Side-chain replacements in a minibinder against a Streptomyces thioredoxin family protein

The starting design was a 68-residue minibinder that lay against a thioredoxin family protein from Streptomyces, mainly through its first helix, with additional contacts from its second. All structures and binding outcomes described here were predicted by computation, and none was measured.

Target sequence: MGTTDHRHVESLNSPGMIDLTELDTFYAVTQLERLSIWFFDADWCGPCRLVHVRYRNLAEHYGDQVLFYRVAVDDVPEICEALHVQQIPSTFAYRMGEALDWPWPGFSAATTQEDYQGWIDKHL

Starting binder sequence: NRIRDMKRELKALTREGFDLFIRIQDIKRGGNPSPEDEEEIRRIRERMAELAVEAAELEAALAEAEAQ

This is the structural model for those sequences.
């Protein structure tokens, strides 16, 4: 039985991708031991829909082992400026305050689910 | 009031931590860090660890104040 009942709200931690709304959340989550994947998009970005589907599938596969965040660049511009996000889609990966070298920063039609899972499994 | 002041201070601690975290990313952006860059990163991480302790203590104090 889980003993972390002070924050036991399973419905809030079950969704596929989480929309980032605050800079404080970005900083706090990137410091966690849990791997977090940060997908930067916008409504006007055609290729972003395909990448979004891929990351949603990954989020479903990994459950609570990996946190997947969506960052709408129009909503959180100061994070985009700090990370030098100049093109979308863009993806960043962090764990324990370390930036990890996510191999597919933009869109790639050739990248498979196995490619993503292979990388993630090595960084869990 | 005291709760408002604590929330403001907590936000400031978080912002300093974020700026330091971004500085580490900037240092690493150009490839492998030099030994001097690695030393700066260590100092930054030490400061970030201090900020994390200060933030945790302030969060605990804030939780107690809000419970009253």
């Amino acid at each position: 039985m889980g003993t972390t009942d002070h924050r036991h709200v399973e419905s809030l931690n079950s969704p596929g991708m989480i929309d980032l709304t605050e800079l404080d959340t970005f900083y706090a989550v990137t410091q966690l031991e849990r791997l977090s994947i940060w997908f930067f998009d916008a409504d006007w970005c055609g290729p972003c829909r395909l990448v979004h589907v891929r990351y949603r599938n990954l989020a479903e596969h990994y459950g609570d082992q990996v946190l997947f965040y969506r960052v709408a660049v129009d909503d959180v511009p100061e994070i985009c400026e700090a990370l030098h996000v100049q093109q979308i889609p863009s993806t960043f990966a962090y764990r324990m305050g370390e930036a990890l070298d996510w191999p597919w920063p933009g869109f790639s039609a050739a990248t498979t689910q196995e490619d993503y899972q292979g990388w993630i499994d090595k960084h869990l | 009031n005291r709760i408002r002041d604590m929330k403001r201070e907590l936000k400031a601690l978080t912002r300093e931590g974020f700026d330091l975290f971004i500085r580490i990313q900037d240092i690493k952006r150009g490839g492998n860090p030099s030994p001097e860059d690695e030393e700066e990163i260590r100092r930054i991480r030490e400061r970030m660890a201090e900020l994390a302790v200060e933030a945790a203590e302030l969060e605990a104090a804030l939780a107690e104040a809000e419970a009253q």

On helix 1 of the binder, F18 rested against target L23, F26, Y27 and A82, and F21 against target Y27, Y94 and G97. Binder T14 touched target D24 and Y27, and binder I22 touched target A82. Around this largely nonpolar patch, binder K11, R15 and K28 formed salt bridges with target D24, E78 and E98, respectively, while binder D26 and R29 hydrogen-bonded to target H84. From helix 2, R45 also paired with target E98, and M48 lay against target Y27. Each mutant was built on, and compared with, the best design up to that point, called the incumbent.

The first mutant carried G17A in helix 1, where the glycine had only grazed target Y27. When this replacement was introduced, predicted binding weakened, and the starting design remained the incumbent. The mutant had no reliable docked position. Alanine usually stabilizes a helix better than glycine, but here its methyl group may have taken up space needed by the target's tyrosine ring.

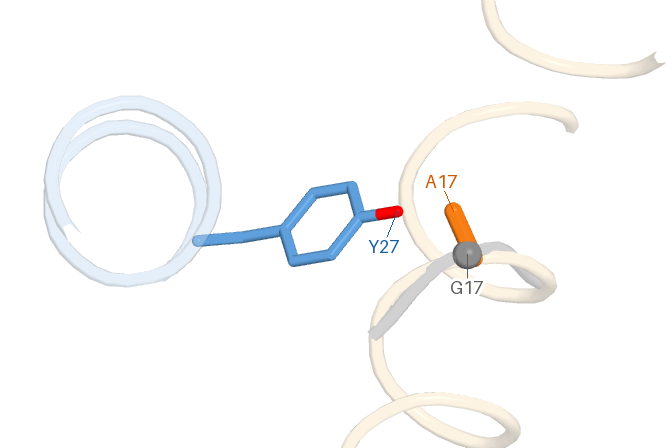
G17A laid onto the earlier design's pose beside target Y27, with the old side chain in gray, the new one in orange and the target in blue. Dashes in these pictures mark polar contacts in a single prediction; a bond that most other predictions lack is treated as absent in the text.

Q25L replaced a helix 1 glutamine that made marginal contact with target Y94, G97 and A99. Checked in silico, it looked like an improvement and became the incumbent. The leucine packed against Y94, on a target strand. A nonpolar side chain probably suited this aromatic surface better than an amide, extending the patch already covered by binder F21.

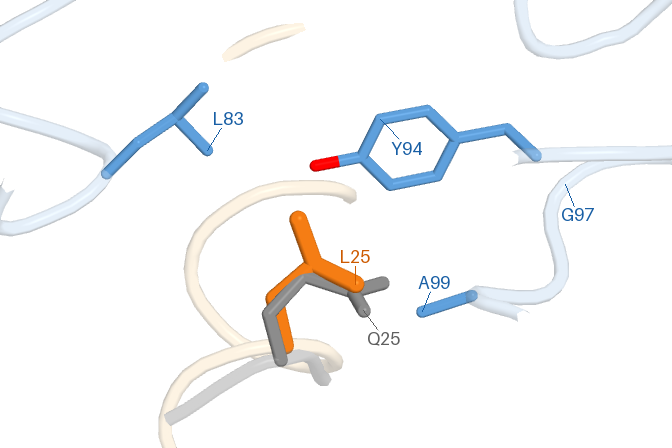
Q25L with target L83, Y94, G97 and A99.

G17A was then tested in the design carrying L25, where the glycine again just brushed target Y27. Predicted binding under this replacement was severely impaired, and it was discarded. Once more, the binder could not be placed with confidence. The same result in two backgrounds supported the inference that Y27 left little room at this position.

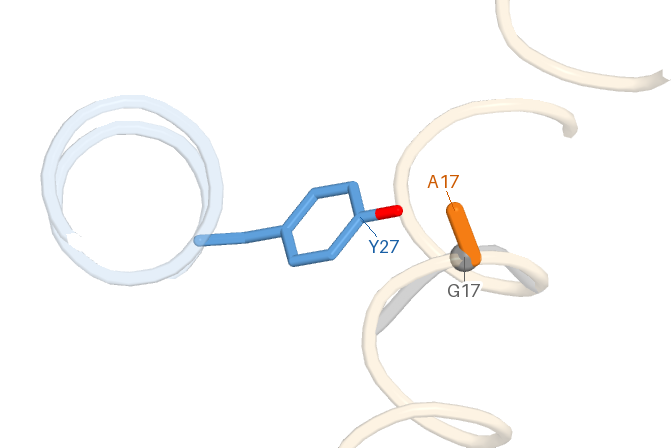
G17A superimposed on the earlier design's pose, with target Y27.

L10K+M48K changed a helix 1 leucine that had no persistent target contact and the helix 2 methionine that lay against target Y27. With both introduced, the predicted affinity rose, and this mutant became the incumbent. K10 likewise made no lasting contact, whereas K48 kept the packing on Y27 and added a hydrogen bond to target Q31. Elsewhere, binder T14 settled against Y27, and binder R45 lost a hydrogen bond to the backbone of target G97. Lysine can lay its methylene chain along a ring while its amine reaches a polar partner, which offered a plausible explanation. Neither replacement was tested alone, however, so the gain could not be assigned to one of them.

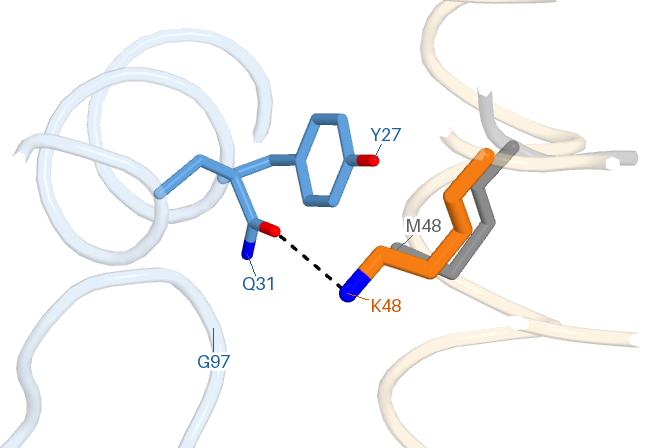
M48K with target Y27, Q31 and G97.

K28E reversed the charge of a helix 1 lysine that formed a salt bridge with target E98. When it was introduced into the incumbent, modelled binding weakened sharply, and the lysine was kept. No dependable pose emerged for the mutant. The replacement had probably exchanged attraction for repulsion at this acidic target loop.

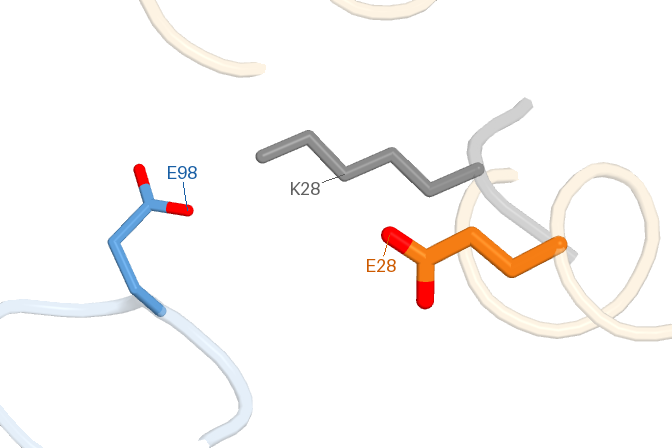
K28E with target E98.

R29E altered the neighboring arginine, which both lay against target H84 and hydrogen-bonded to it. The computed result looked like a major downgrade, and the incumbent stood. The glutamate made only glancing contact with H84. Its shorter side chain apparently could not cover the histidine as arginine had, and its negative charge may also have been unfavorable near binder D26.

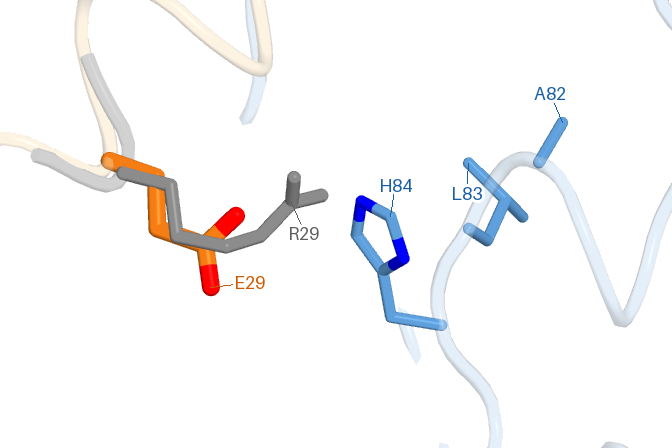
R29E with target A82, L83 and H84.

K48L placed a purely nonpolar residue where the helix 2 lysine packed against target Y27 and hydrogen-bonded to target Q31. Predicted binding under this replacement was strongly impaired, so K48 stayed. Leucine still lay against Y27 but could not bond to Q31. Binder T14 lost its packing on Y27, while binder R45 regained its bond to the target G97 backbone. Nonpolar contact alone thus seemed insufficient at position 48.

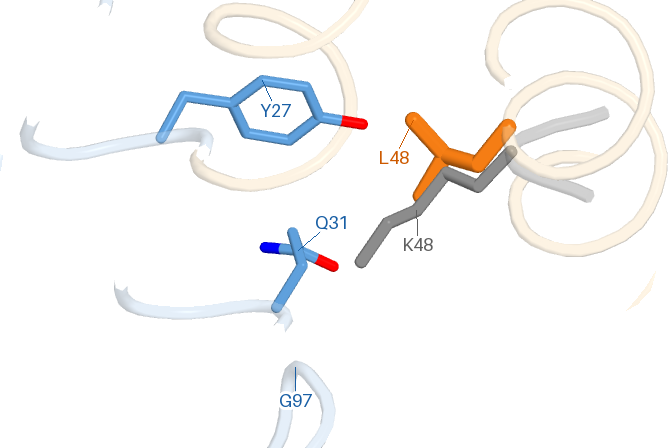
K48L with target Y27, Q31 and G97.

I44A shortened a helix 2 isoleucine that had no consistent contact with the target. With it introduced, the computed affinity rose, and the mutant became the incumbent, now carrying L10K+Q25L+I44A+M48K. The alanine made no steady contact either, so the interface did not explain the gain. Alanine favors a helix more than the β-branched isoleucine does, and an indirect effect on helix 2 was possible.

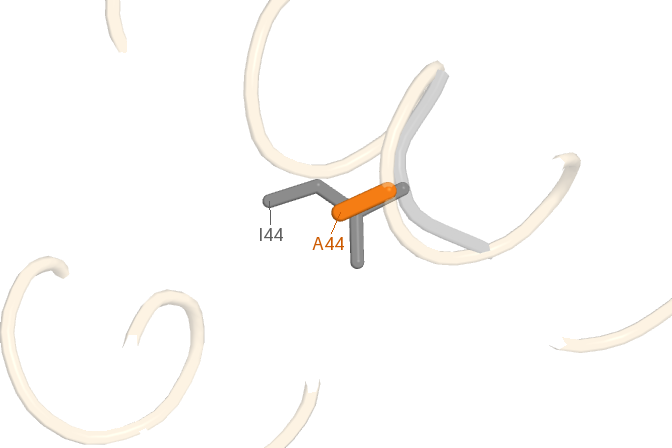
I44A, with no target residue near enough to be drawn.

K48R kept the positive charge of the lysine that contacted target Y27 and Q31. When it was introduced, predicted binding became much weaker, and it was not retained. Arginine hydrogen-bonded to both residues but no longer packed against Y27, and binder F21 lost its contact with target T30. Charge and hydrogen bonding were evidently not enough. The larger guanidinium group may have disturbed the close fit around the tyrosine.

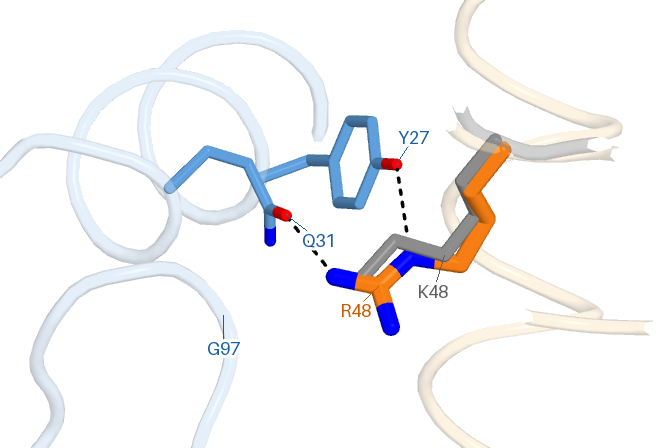
K48R with target Y27, Q31 and G97.

F21Y added a hydroxyl to the helix 1 phenylalanine, which in the incumbent nestled among target F26, Y27, T30, Y94 and G97. Evaluated in silico, it appeared to be a large step down, and the incumbent was unchanged. The prediction gave no trustworthy binding arrangement. The pocket was probably too tight for the extra oxygen, or buried it without a hydrogen-bonding partner.

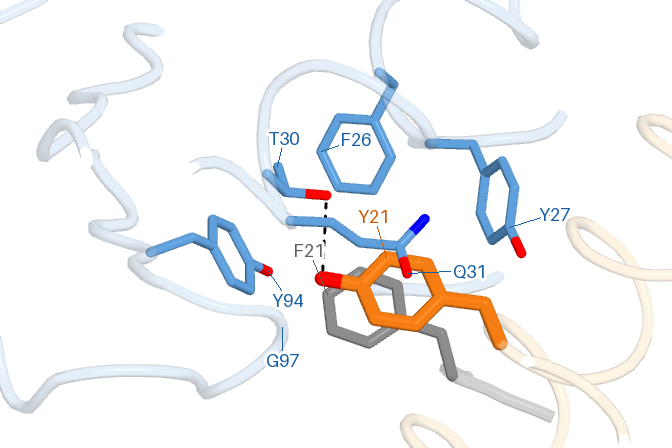
F21Y with target F26, Y27, T30, Q31, Y94 and G97.

K48E put an acidic residue in place of the lysine bridging target Y27 and Q31. Modelled binding under this replacement was impaired, and the lysine again stayed. Glutamate hydrogen-bonded to Y27 but lost both the packing and the bond to Q31, while binder R45 recovered its bond to the target G97 backbone. The predicted loss was smaller than with arginine, suggesting that fit mattered more than the sign of the charge.

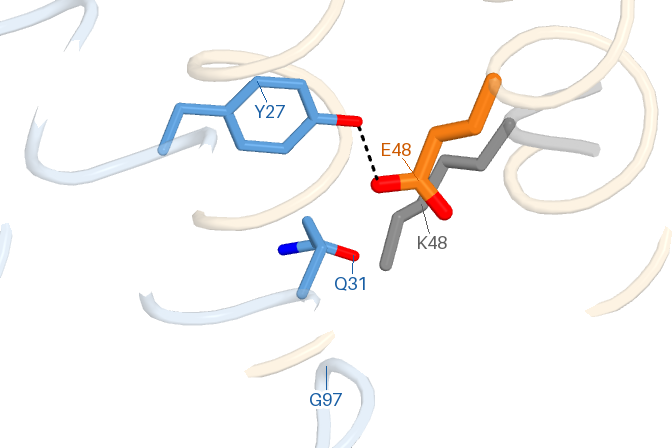
K48E with target Y27, Q31 and G97.

D26S replaced the helix 1 aspartate that hydrogen-bonded to target H84. With serine introduced, the expected affinity fell steeply, and the mutant was set aside. S26 had no stable contact with the target. Although serine can form hydrogen bonds, it was probably too short to reach the histidine, and it lacked the charge that makes a carboxylate a strong acceptor.

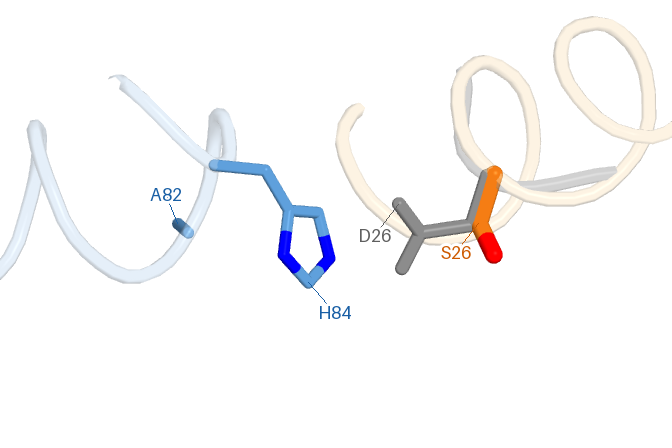
D26S with target A82 and H84.

L25E exchanged the helix 1 leucine that packed against target Y94 for glutamate. When this was introduced, predicted binding weakened greatly, and L25 was kept. The glutamate only skimmed target Y94 and A99. Both polar residues seen here, glutamine and glutamate, had made poor contact, consistent with a surface that preferred a nonpolar partner. A carboxylate would also be costly to strip of water.

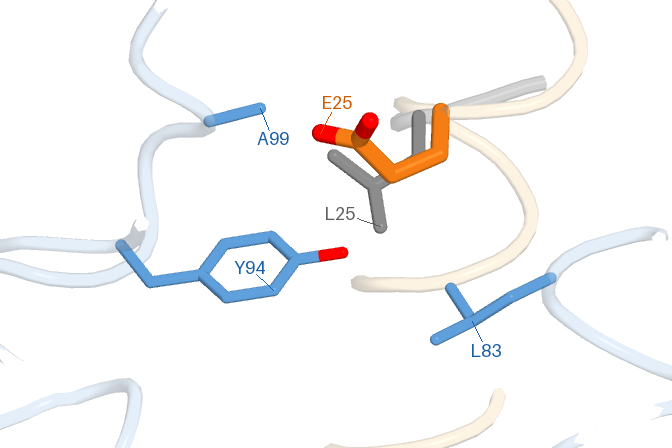
L25E with target L83, Y94 and A99.

R15V+R45K changed two arginines, one on helix 1 paired with target E78 and one on helix 2 paired with target E98. Checked computationally, the combination looked far worse than the incumbent and was dropped. V15 made no regular target contact, K45 preserved the salt bridge to E98, and the binder shifted on the target. Loss of the E78 bridge was a plausible cause, but the effects of the two replacements could not be separated.

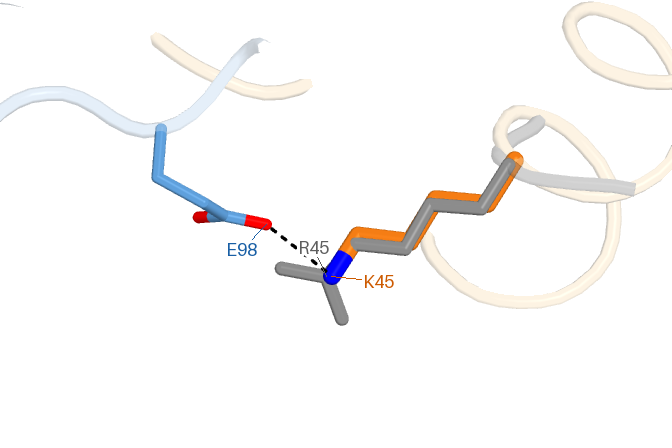
R45K with target E98.

F18L reduced the size of the helix 1 residue that spanned target L23, F26, Y27 and A82. Computed binding under this replacement was heavily impaired, so the phenylalanine remained. Leucine kept the contacts with L23, F26 and Y27 but no longer reached A82. The full aromatic ring was probably needed to fill the space between these helical parts of the target.

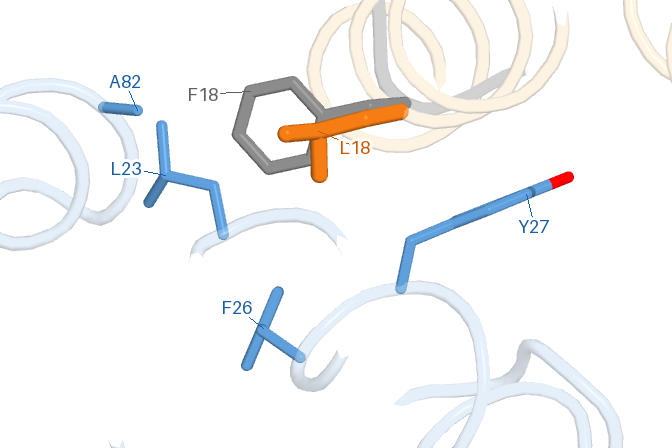
F18L with target L23, F26, Y27 and A82.

K48V put a short, branched side chain in place of the lysine that lay along target Y27 and bonded to target Q31. With it introduced, the predicted affinity fell, and the incumbent was retained. Valine scarcely reached either residue. Of the side chains examined at position 48, only lysine both packed against Y27 and bonded to Q31, which may explain the preference for it. The contacts did not explain why valine and glutamate cost less than leucine and arginine.

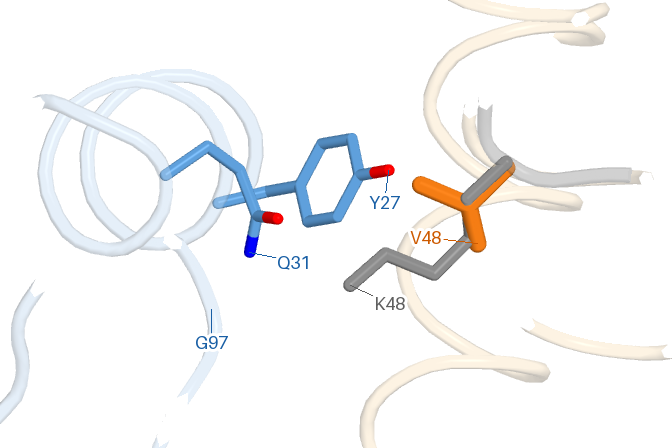
K48V with target Y27, Q31 and G97.

The best design overall carried L10K+Q25L+I44A+M48K. It was predicted to bind far better than the starting design, and its interface was modelled with confidence.

Final binder sequence: NRIRDMKREKKALTREGFDLFIRILDIKRGGNPSPEDEEEIRRARERKAELAVEAAELEAALAEAEAQ

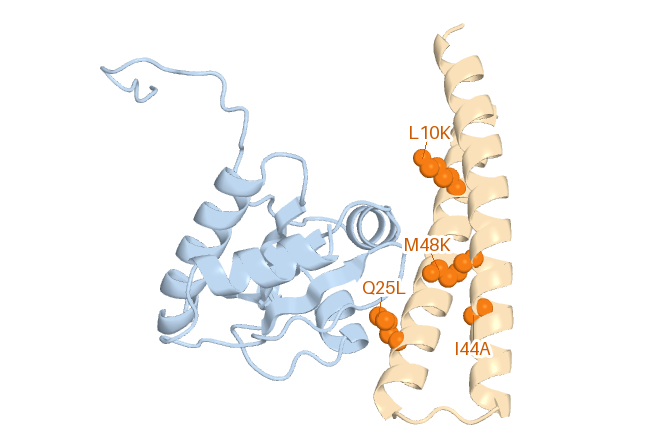
The whole final complex, with the target in pale blue, the binder in pale orange and the side chains that differ from the starting design as orange spheres.

Taken together, the predictions favored a closely fitted nonpolar center on binder helix 1: phenylalanine at 18 between target L23, F26, Y27 and A82, phenylalanine at 21 among target F26, Y27, T30, Y94 and G97, leucine at 25 against target Y94, and glycine at 17 beside target Y27. At the rim, they favored binder D26 and R29 at target H84, binder K28 at target E98, and binder K48 across target Y27 and Q31. The best design also kept salt bridges from binder K11, R15 and R45 to target D24, E78 and E98, and packing from binder T14 and I22, although none of these was tested alone. Away from the contacts, alanine was preferred to isoleucine at 44. The changes to avoid, according to the predictions, were added bulk at 17 or 21, a smaller side chain at 18 or 26, a polar residue at 25, an acidic one at 28 or 29, and any residue at 48 that gave up either of lysine's two interactions.